Student: The target is elongation factor Tu domain 2 from Anaerocolumna aminovalerica, and its sequence is MGIFNIFSKKEDISELGKYAFEMQIDDIFSLIPTGVVLVGIIRKGKIHTNSDIMIIDKNGKILHKKIVSAMEQFYKPVSFAKKGQAVAIKLDNITKEEINIGNYIVIE
The starting antibody Fv, with each chain numbered sequentially from its first residue, is VH: QVQLQQSGGGSVKPGGSLKLSCSASGFTINFFIMSWVRQTPEKRLEWVASMDQDGDTAYPDTVKGRFTISRDTVKNIVYLQMSSLRSEDTAMYYCVRDYFIIIYWGQGTTVTVSS VL: DVLLTQTPLSLPVSLGEQASISCRSSQSLLDSNGIASLEWYLQKPGQSPKLLIYKTMNRASGVPDRFSGSGSGTDFTLKISRVEAEDLGIYYCFQGYGAPLTFGGGTKLEIK

Predicted structure:
């Protein structure tokens, strides 16, 4: 029974990472005058404004390296977010067309 | 796909009670802020309840103490328990998922409070 | 409380004309980045409200470019450059920045 439970509790998405922080991108919004907002639920770790992050595809290929310029929860700026929370993350100097839903934000 | 399917409305006398249900599919409700918004016969939209990811609730003064938002995270259902109903509570009640912006509204459930 | 005042209450137009709807907030909606969290919704007859504009000027996915939003801290405008029949309904501004969450009183866009 115990071995069976271990296999049945396997998390598909957690298999991607050795990373300290992981969030799958669920939605992407443009923000005028500049930047994108990436929205998702934090699956592992914690993140701060000004964190250095990477955007990777589902195979672990690094697509972009960026700095978190701002974060928001429920219409209010926040400086910190952690596992189990939804968060909106603003990135500068990148367009919506350079990112796909289902990419990941990770921190080593 | 994200859907919010509502039920439980109807007509009651003043002082009565009703419990509205909002069945969510395509997402897990306890990772979002879930809210109730009502539309009066005069077509005014009013926020009446919210529950955040941690289960903390908020209400405007007009319904505080009379309305209770709750959830069943196993069945993925959000509820609005309404008590001590007044004629001014007559409205179409919408369940909404609030995340970054309000983008998903249920179909609405009519509540009528009259003698 | 943040009070949103919409004008006009009713806006009769001919198809193809420009429409302009105003929303004034009793308090500034600017965040620390200078961006106002003001949204616009359209409710067509028999439907739930649907998002048109977020963060003052950003169109939601699938919203035609004849819709534009503008404004700053307290004064906001929604413009429709050429009104089409599918644009008819009630328009609401909304803010979730200050508690409690509040909507404007609505503007009914209708044919002359």
């Amino acid at each position: 029974m115990g071995i069976f439970n271990i296999f049945s509790k396997k998390e598909d998405i957690s298999e991607l990472g050795k990373y300290a922080f992981e969030m799958q991108i669920d939605d992407i919004f443009s923000l005028i005058p500049t930047g994108v907002v990436l929205v998702g639920i934090i699956r592992k770790g914690k993140i701060h404004t000004n964190s250095d992050i990477m955007i990777i595809d589902k195979n672990g290929k690094i697509l972009h390296k960026k700095i978190v310029s701002a974060m928001e929860q429920f219409y209010k700026p926040v400086s910190f977010a952690k596992k189990g929370q939804a968060v909106a993350i603003k990135l500068d100097n990148i367009t919506k067309e350079e990112i796909n839903i289902g990419n990941y934000i990770v921190i080593e | 796909q994200v859907q919010l399917q509502q039920s439980g409305g109807g007509s009651v006398k003043p002082g009565g009670s009703l419990k509205l249900s909002c069945s969510a599919s395509g997402f897990t409700i306890n990772f979002f802020i879930m809210s109730w918004v009502r539309q009066t016969p005069e077509k005014r939209l009013e926020w009446v309840a919210s529950m955040d990811q941690d289960g903390d609730t908020a209400y405007p003064d007009t319904v505080k103490g009379r309305f209770t938002i709750s959830r069943d995270t196993v069945k993925n259902i959000v509820y609005l328990q309404m008590s001590s109903l007044r004629s001014e509570d007559t409205a179409m009640y919408y369940c909404v998922r609030d995340y970054f912006i309000i983008i998903y509204w249920g179909q609405g459930t009519t509540v009528t409070v009259s003698s | 409380d943040v009070l949103l005042t919409q004008t006009p209450l009713s806006l009769p137009v001919s198809l193809g004309e420009q429409a302009s709807i105003s929303c004034r907030s009793s308090q500034s909606l600017l965040d620390s980045n200078g961006i106002a969290s003001l949204e616009w919704y359209l409710q067509k007859p028999g439907q739930s409200p649907k998002l048109l504009i977020y963060k003052t000027m950003n169109r939601a996915s699938g919203v035609p470019d004849r819709f534009s939003g503008s404004g700053s801290g307290t004064d906001f405008t929604l413009k429709i450059s050429r009104v089409e029949a599918e644009d008819l309904g009630i328009y609401y501004c909304f803010q979730g920045y200050g508690a409690p969450l509040t909507f404007g009183g609505g503007t009914k866009l209708e044919i002359k």

Tutor: Any effect on binding we discuss is a computer's prediction, and so are the structures; none of it has been measured.

Student: How does a variant with light-chain D31→F and light-chain G96→L affect this binder compared with the incumbent, the starting design? D31, in CDR-L1, rests against target P77 with its negative charge near target E72. G96, in CDR-L3, just grazes target F74 and Y75.

Tutor: It probably underperforms the incumbent by a wide margin, so the starting design stays. The model finds no reliable placement for either new side chain. Leucine is far bulkier than glycine and may not fit, but the edits came together, so neither can be blamed alone.

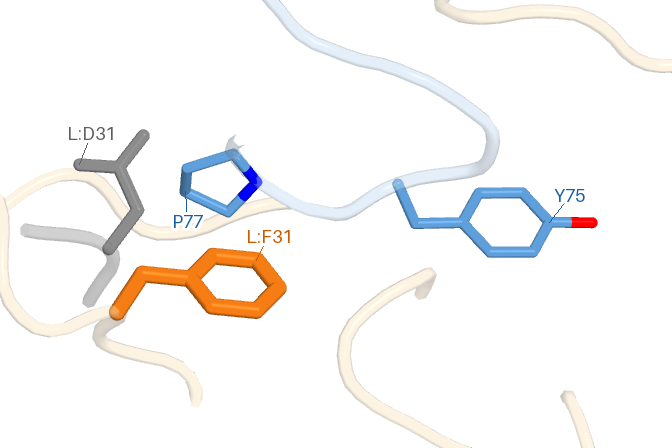
Close-up of light-chain D31→F, with the old side chain gray, the new one orange, and target residues Y75 and P77 blue. In every panel, a dashed line is a polar contact in that particular model; the text follows the consensus of the predictions, so the two can differ.

Student: Does predicted binding get better or worse with light-chain N58→A plus light-chain F94→W? N58, in CDR-L2, lies against target L31 and I32, and its side chain hydrogen-bonds to the backbone of I32. F94, in CDR-L3, has only slight contact with target Y75.

Tutor: Worse, most likely, and the incumbent is kept. A58 still reaches L31, but its plain methyl group cannot replace the hydrogen bond to I32, which may be part of the cost. W94 touches Y75 as lightly as F94 did. Elsewhere, heavy-chain D98 loses its packing on Y75, and light-chain Y54 swaps a bond to the S30 backbone for one to E72. The pair was not separated.

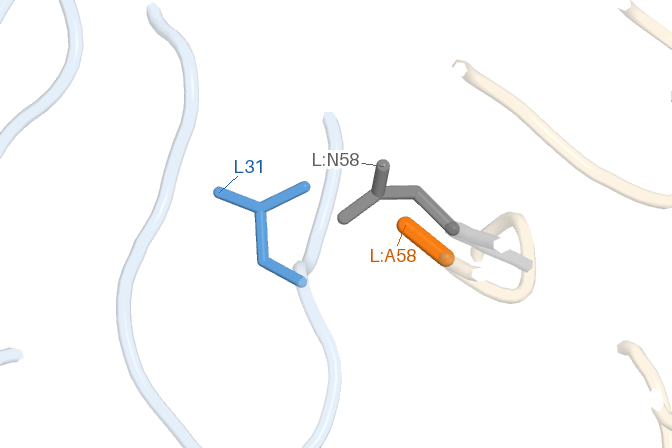
Close-up of light-chain N58→A, with the old binder laid onto the new pose and target residue L31 drawn.

Student: What would you expect light-chain Y54→W to do to the strength of binding? Y54 is a framework residue that packs against target F29 and hydrogen-bonds through its side chain to the backbone of S30.

Tutor: Probably weaken it, so the incumbent holds. W54 covers more of the target, touching F29, L31 and V37, and heavy-chain Q53 picks up target Q85. But the bond to S30 is gone, and light-chain N58 no longer packs on I32. The larger ring may gain surface at the expense of better-placed contacts.

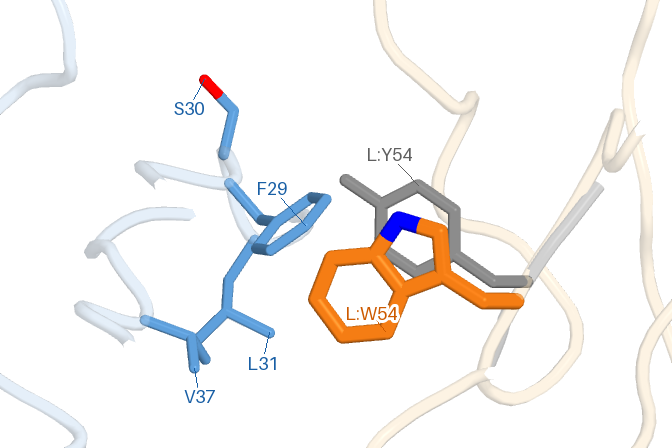
Close-up of light-chain Y54→W, with target residues F29, S30, L31 and V37 drawn.

Student: How does light-chain N58→L, paired with light-chain G96→A, change how well the binder recognises the target? N58 is again the residue on L31 and I32 with the bond to the I32 backbone, and G96 the one brushing F74 and Y75.

Tutor: Predicted recognition suffers badly, and the variant is dropped. Neither new residue has a dependable modelled position. Leucine is greasy and cannot make asparagine's side-chain hydrogen bond, which may matter, but G96 changed too, so the blame stays shared.

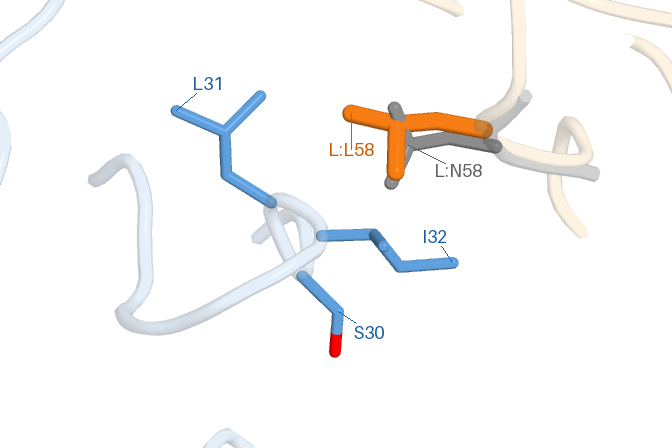
Close-up of light-chain N58→L, with the variant laid onto the earlier design's pose and target residues S30, L31 and I32 drawn.

Student: Take heavy-chain F100→I on its own. F100, in CDR-H3, packs against target F29, V37, V39, E72 and A88. How does the edit compare with the incumbent?

Tutor: It probably underperforms by a wide margin, leaving the incumbent in place. The model can no longer place the residue with confidence. Isoleucine is also hydrophobic, so greasiness alone does not seem to be enough; the likely loss is the broad, flat aromatic ring.

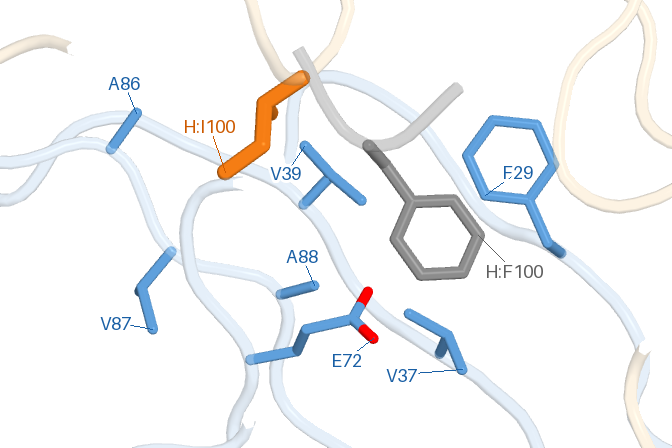
Close-up of heavy-chain F100→I, with target residues F29, V37, V39, E72, A86, V87 and A88 drawn.

Student: Back to the framework tyrosine, which packs on F29 and bonds to the S30 backbone. Does light-chain Y54→D make predicted binding better or worse?

Tutor: Worse, most likely, so the incumbent remains. D54 only skims target L31, and the whole binder shifts in the model. Heavy-chain F100 loses F29, and light-chain N58 loses its bond to I32. Aspartate is small and charged, with no ring to set against F29, which probably explains much of this.

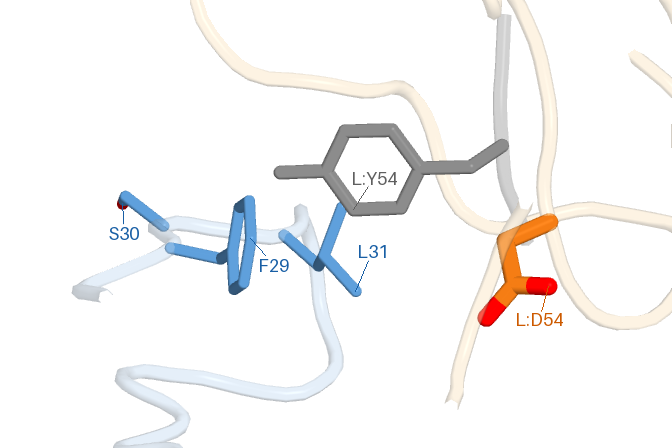
Close-up of light-chain Y54→D, with target residues F29, S30 and L31 drawn.

Student: What should light-chain S37→I do to the strength of binding, if anything? S37 is in CDR-L1 and makes only glancing contact with target Y75.

Tutor: Probably weaken it, and severely; the incumbent is unchanged. No trustworthy position emerges for I37. Swapping a small polar side chain for a bulky greasy one may disturb the loop, though the contacts themselves don't show how.

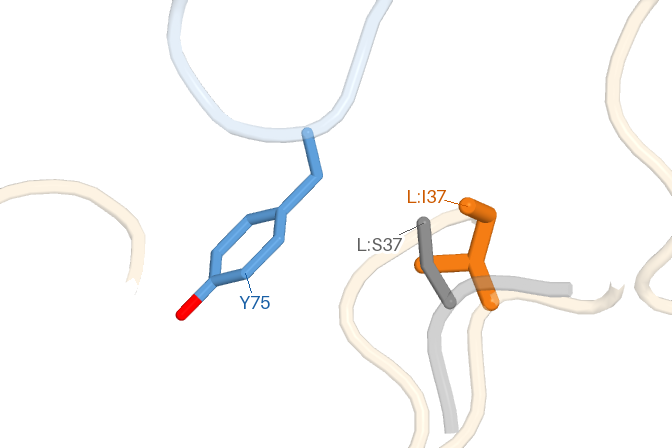
Close-up of light-chain S37→I, with the variant laid onto the earlier design's pose and target residue Y75 drawn.

Student: Now a heavy-chain pair, I33→T and F100→Y. I33, in CDR-H1, packs on target F74; F100 is the CDR-H3 ring against F29, V37, V39, E72 and A88. What happens to recognition of the target?

Tutor: Predicted recognition improves, and this variant becomes the incumbent, carrying both edits forward. T33 still packs on F74, and Y100 touches the same five residues F100 did. The contacts therefore don't explain the gain, and it can't be assigned to either edit. They do show that a tyrosine ring fits where the phenylalanine was.

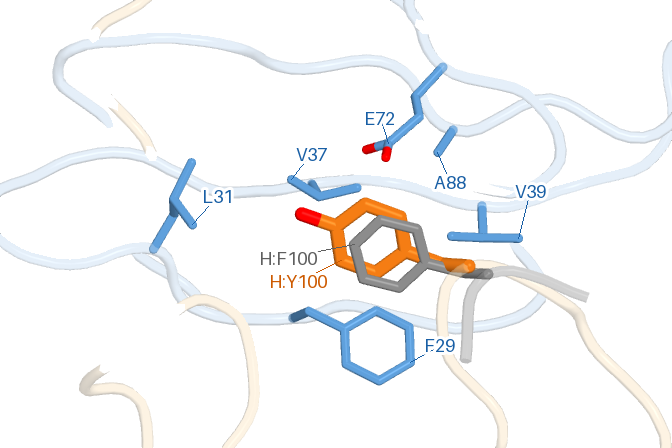
Close-up of heavy-chain F100→Y, with target residues F29, L31, V37, V39, E72 and A88 drawn.

Student: Against that new incumbent, how does light-chain L101→F fare? L101 is in CDR-L3 and packs on target F74.

Tutor: It probably underperforms, so it is not carried forward. F101 still packs on F74, but heavy-chain F32 loses its contact with target I41. The bigger side chain may be pushing neighbours slightly out of place.

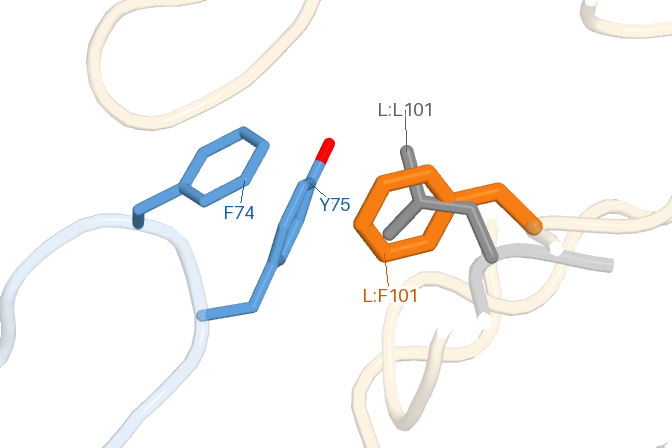
Close-up of light-chain L101→F, with target residues F74 and Y75 drawn.

Student: Next, heavy-chain F31→I with heavy-chain Y99→F. F31, in CDR-H1, packs on target I41 and G84. Y99, in CDR-H3, packs on target D26 and V39 and hydrogen-bonds to D26. Better or worse?

Tutor: Worse, most likely, and the incumbent stays. I31 keeps I41 but not G84. F99 now lies against V39, Q73, F74, A86 and V87, and without a hydroxyl it cannot bond to D26. Heavy-chain D98 and light-chain L101 also lose packing, on Y75 and F74 respectively, and heavy-chain Y100 loses V39. The missing hydroxyl is a plausible cause, but F31 changed as well.

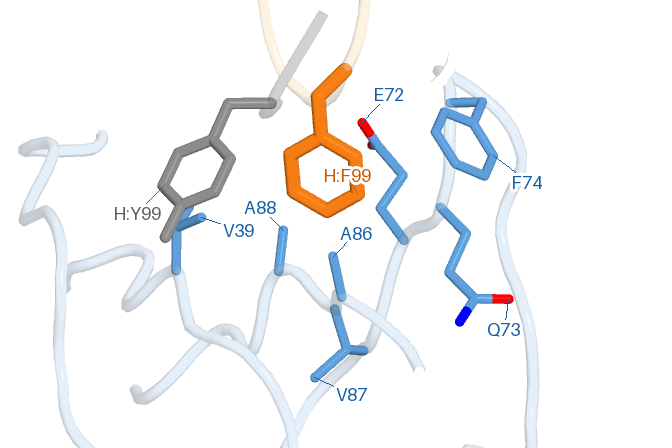
Close-up of heavy-chain Y99→F, with target residues V39, E72, Q73, F74, A86, V87 and A88 drawn.

Student: What would light-chain A99→D do to binding strength? A99 sits in CDR-L3 and has no lasting contact with the target.

Tutor: Probably strengthen it, so D99 is carried forward in a new incumbent. The modelled contact is light, just a brush against target K76. Still, a negative charge beside a positive lysine is a sensible source of the gain.

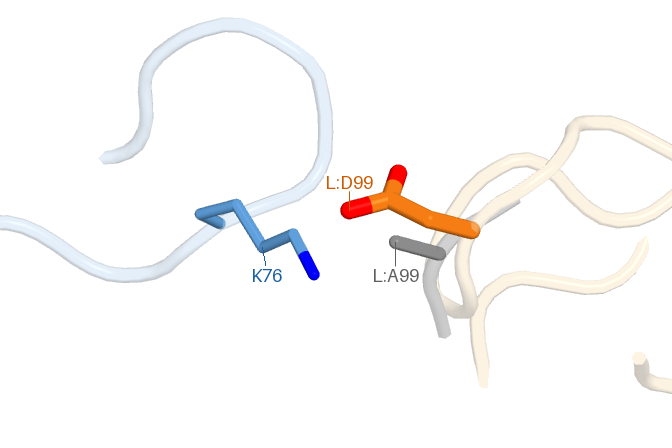
Close-up of light-chain A99→D, with target residue K76 drawn.

Student: And heavy-chain Q53→V? Q53, in CDR-H2, uses its side chain to hydrogen-bond to the backbone of target A86. Does recognition change?

Tutor: Predicted recognition looks essentially the same, and the incumbent is retained. V53 makes no lasting contact with the target. Valine cannot make that bond, so the bond was probably contributing little.

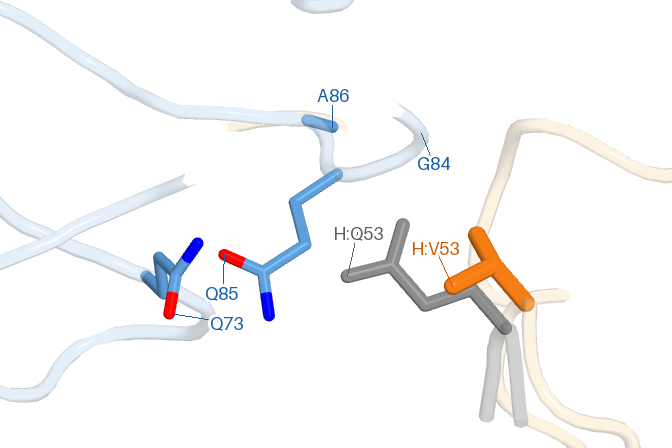
Close-up of heavy-chain Q53→V, with target residues Q73, G84, Q85 and A86 drawn.

Student: Heavy-chain position 100 again, now Y100→H. The tyrosine covers F29, V37, V39, E72 and A88. How does histidine compare?

Tutor: It probably underperforms by a large margin, and Y100 stays. H100 hydrogen-bonds to target E72 but packs only on V39 and A88. The binder shifts, and heavy-chain I103 loses F29. Histidine's smaller, more polar ring probably covers this greasy patch poorly, and one new hydrogen bond doesn't make up for it.

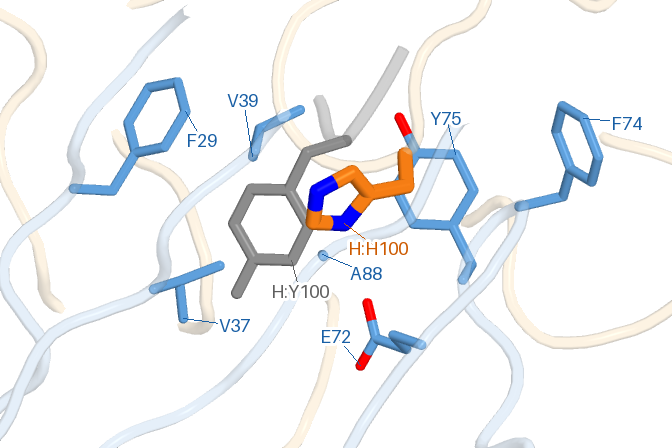
Close-up of heavy-chain Y100→H, with target residues F29, V37, V39, E72, F74, Y75 and A88 drawn.

Student: Does light-chain Y54→S make predicted binding better or worse? In the incumbent, Y54 packs on target F29 and S30 and bonds to the S30 backbone.

Tutor: Worse, most likely, so Y54 is kept. S54 has a hydroxyl but makes no stable contact with the target. It is probably just too small to reach.

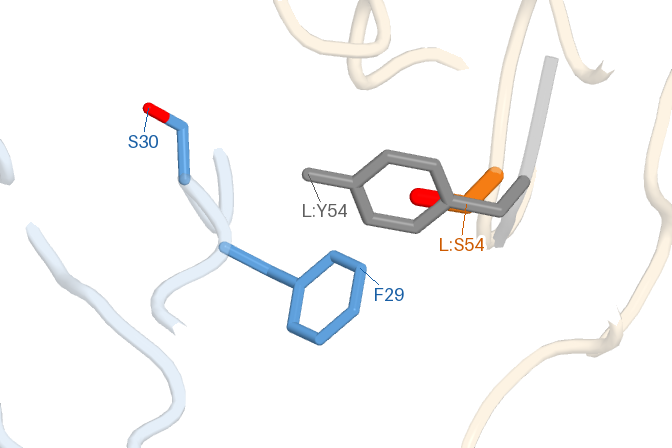
Close-up of light-chain Y54→S, with target residues F29 and S30 drawn.

Student: What about light-chain N33→Y? N33 is in CDR-L1 and lightly touches target A70 and P77.

Tutor: It probably strengthens binding, and the variant becomes the incumbent. Y33 packs on T49, A70 and P77, and its side chain hydrogen-bonds to T49 and to the backbone of V78. Heavy-chain Y99 also gains packing on D26, and heavy-chain I102 packs on Y75 and bonds to it through its own backbone. A long aromatic side chain with a hydroxyl likely reaches what asparagine could not.

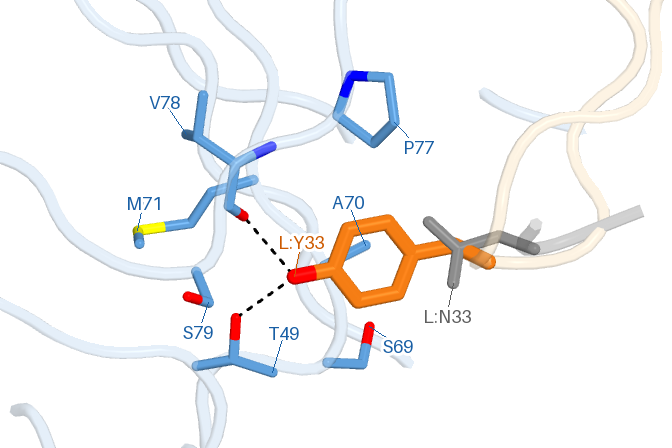
Close-up of light-chain N33→Y, with target residues T49, S69, A70, M71, P77, V78 and S79 drawn.

Student: Which design is best overall?

Tutor: That last variant, predicted to be far better than the starting design. It carries heavy-chain T33 and Y100 and light-chain Y33 and D99: VH: QVQLQQSGGGSVKPGGSLKLSCSASGFTINFFTMSWVRQTPEKRLEWVASMDQDGDTAYPDTVKGRFTISRDTVKNIVYLQMSSLRSEDTAMYYCVRDYYIIIYWGQGTTVTVSS VL: DVLLTQTPLSLPVSLGEQASISCRSSQSLLDSYGIASLEWYLQKPGQSPKLLIYKTMNRASGVPDRFSGSGSGTDFTLKISRVEAEDLGIYYCFQGYGDPLTFGGGTKLEIK

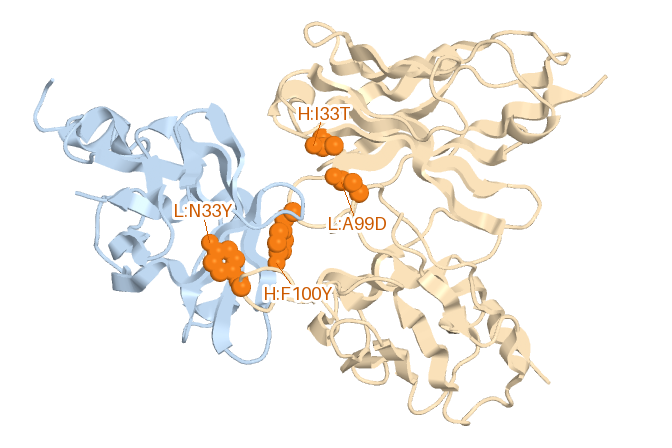
The whole final complex, with the target pale blue, the binder pale orange, and the side chains that differ from the start shown as orange spheres.

Student: So what does this target want from a binder?

Tutor: The predictions favor a large aromatic ring at heavy-chain 100, over the greasy patch around F29, V37, V39 and A88. Phenylalanine and tyrosine both serve there, while isoleucine and histidine cost a great deal. They also favor tyrosine at light-chain 54, to cover F29 and bond to the S30 backbone: tryptophan, aspartate and serine all do worse.

At the other edge, tyrosine at light-chain 33 suits the T49, P77 and V78 region, and an acid at light-chain 99 suits K76, with which it forms a salt bridge in the final model. Light-chain K55 pairs with E72 in the same way, though it was never varied.

Some lessons are less certain. Asparagine at light-chain 58 and tyrosine at heavy-chain 99 look worth keeping for their hydrogen bonds, but they were only changed alongside other residues. The same caution applies to glycine at light-chain 96, where both replacements came with large predicted losses. Heavy-chain 53 seems tolerant, at least of valine.

What to avoid is added bulk at light-chain 37 and 101, and trading a well-fitted aromatic for something smaller or more polar. Extra contacts are no guarantee either: tryptophan at light-chain 54 touches more of the target and is still predicted to bind less well.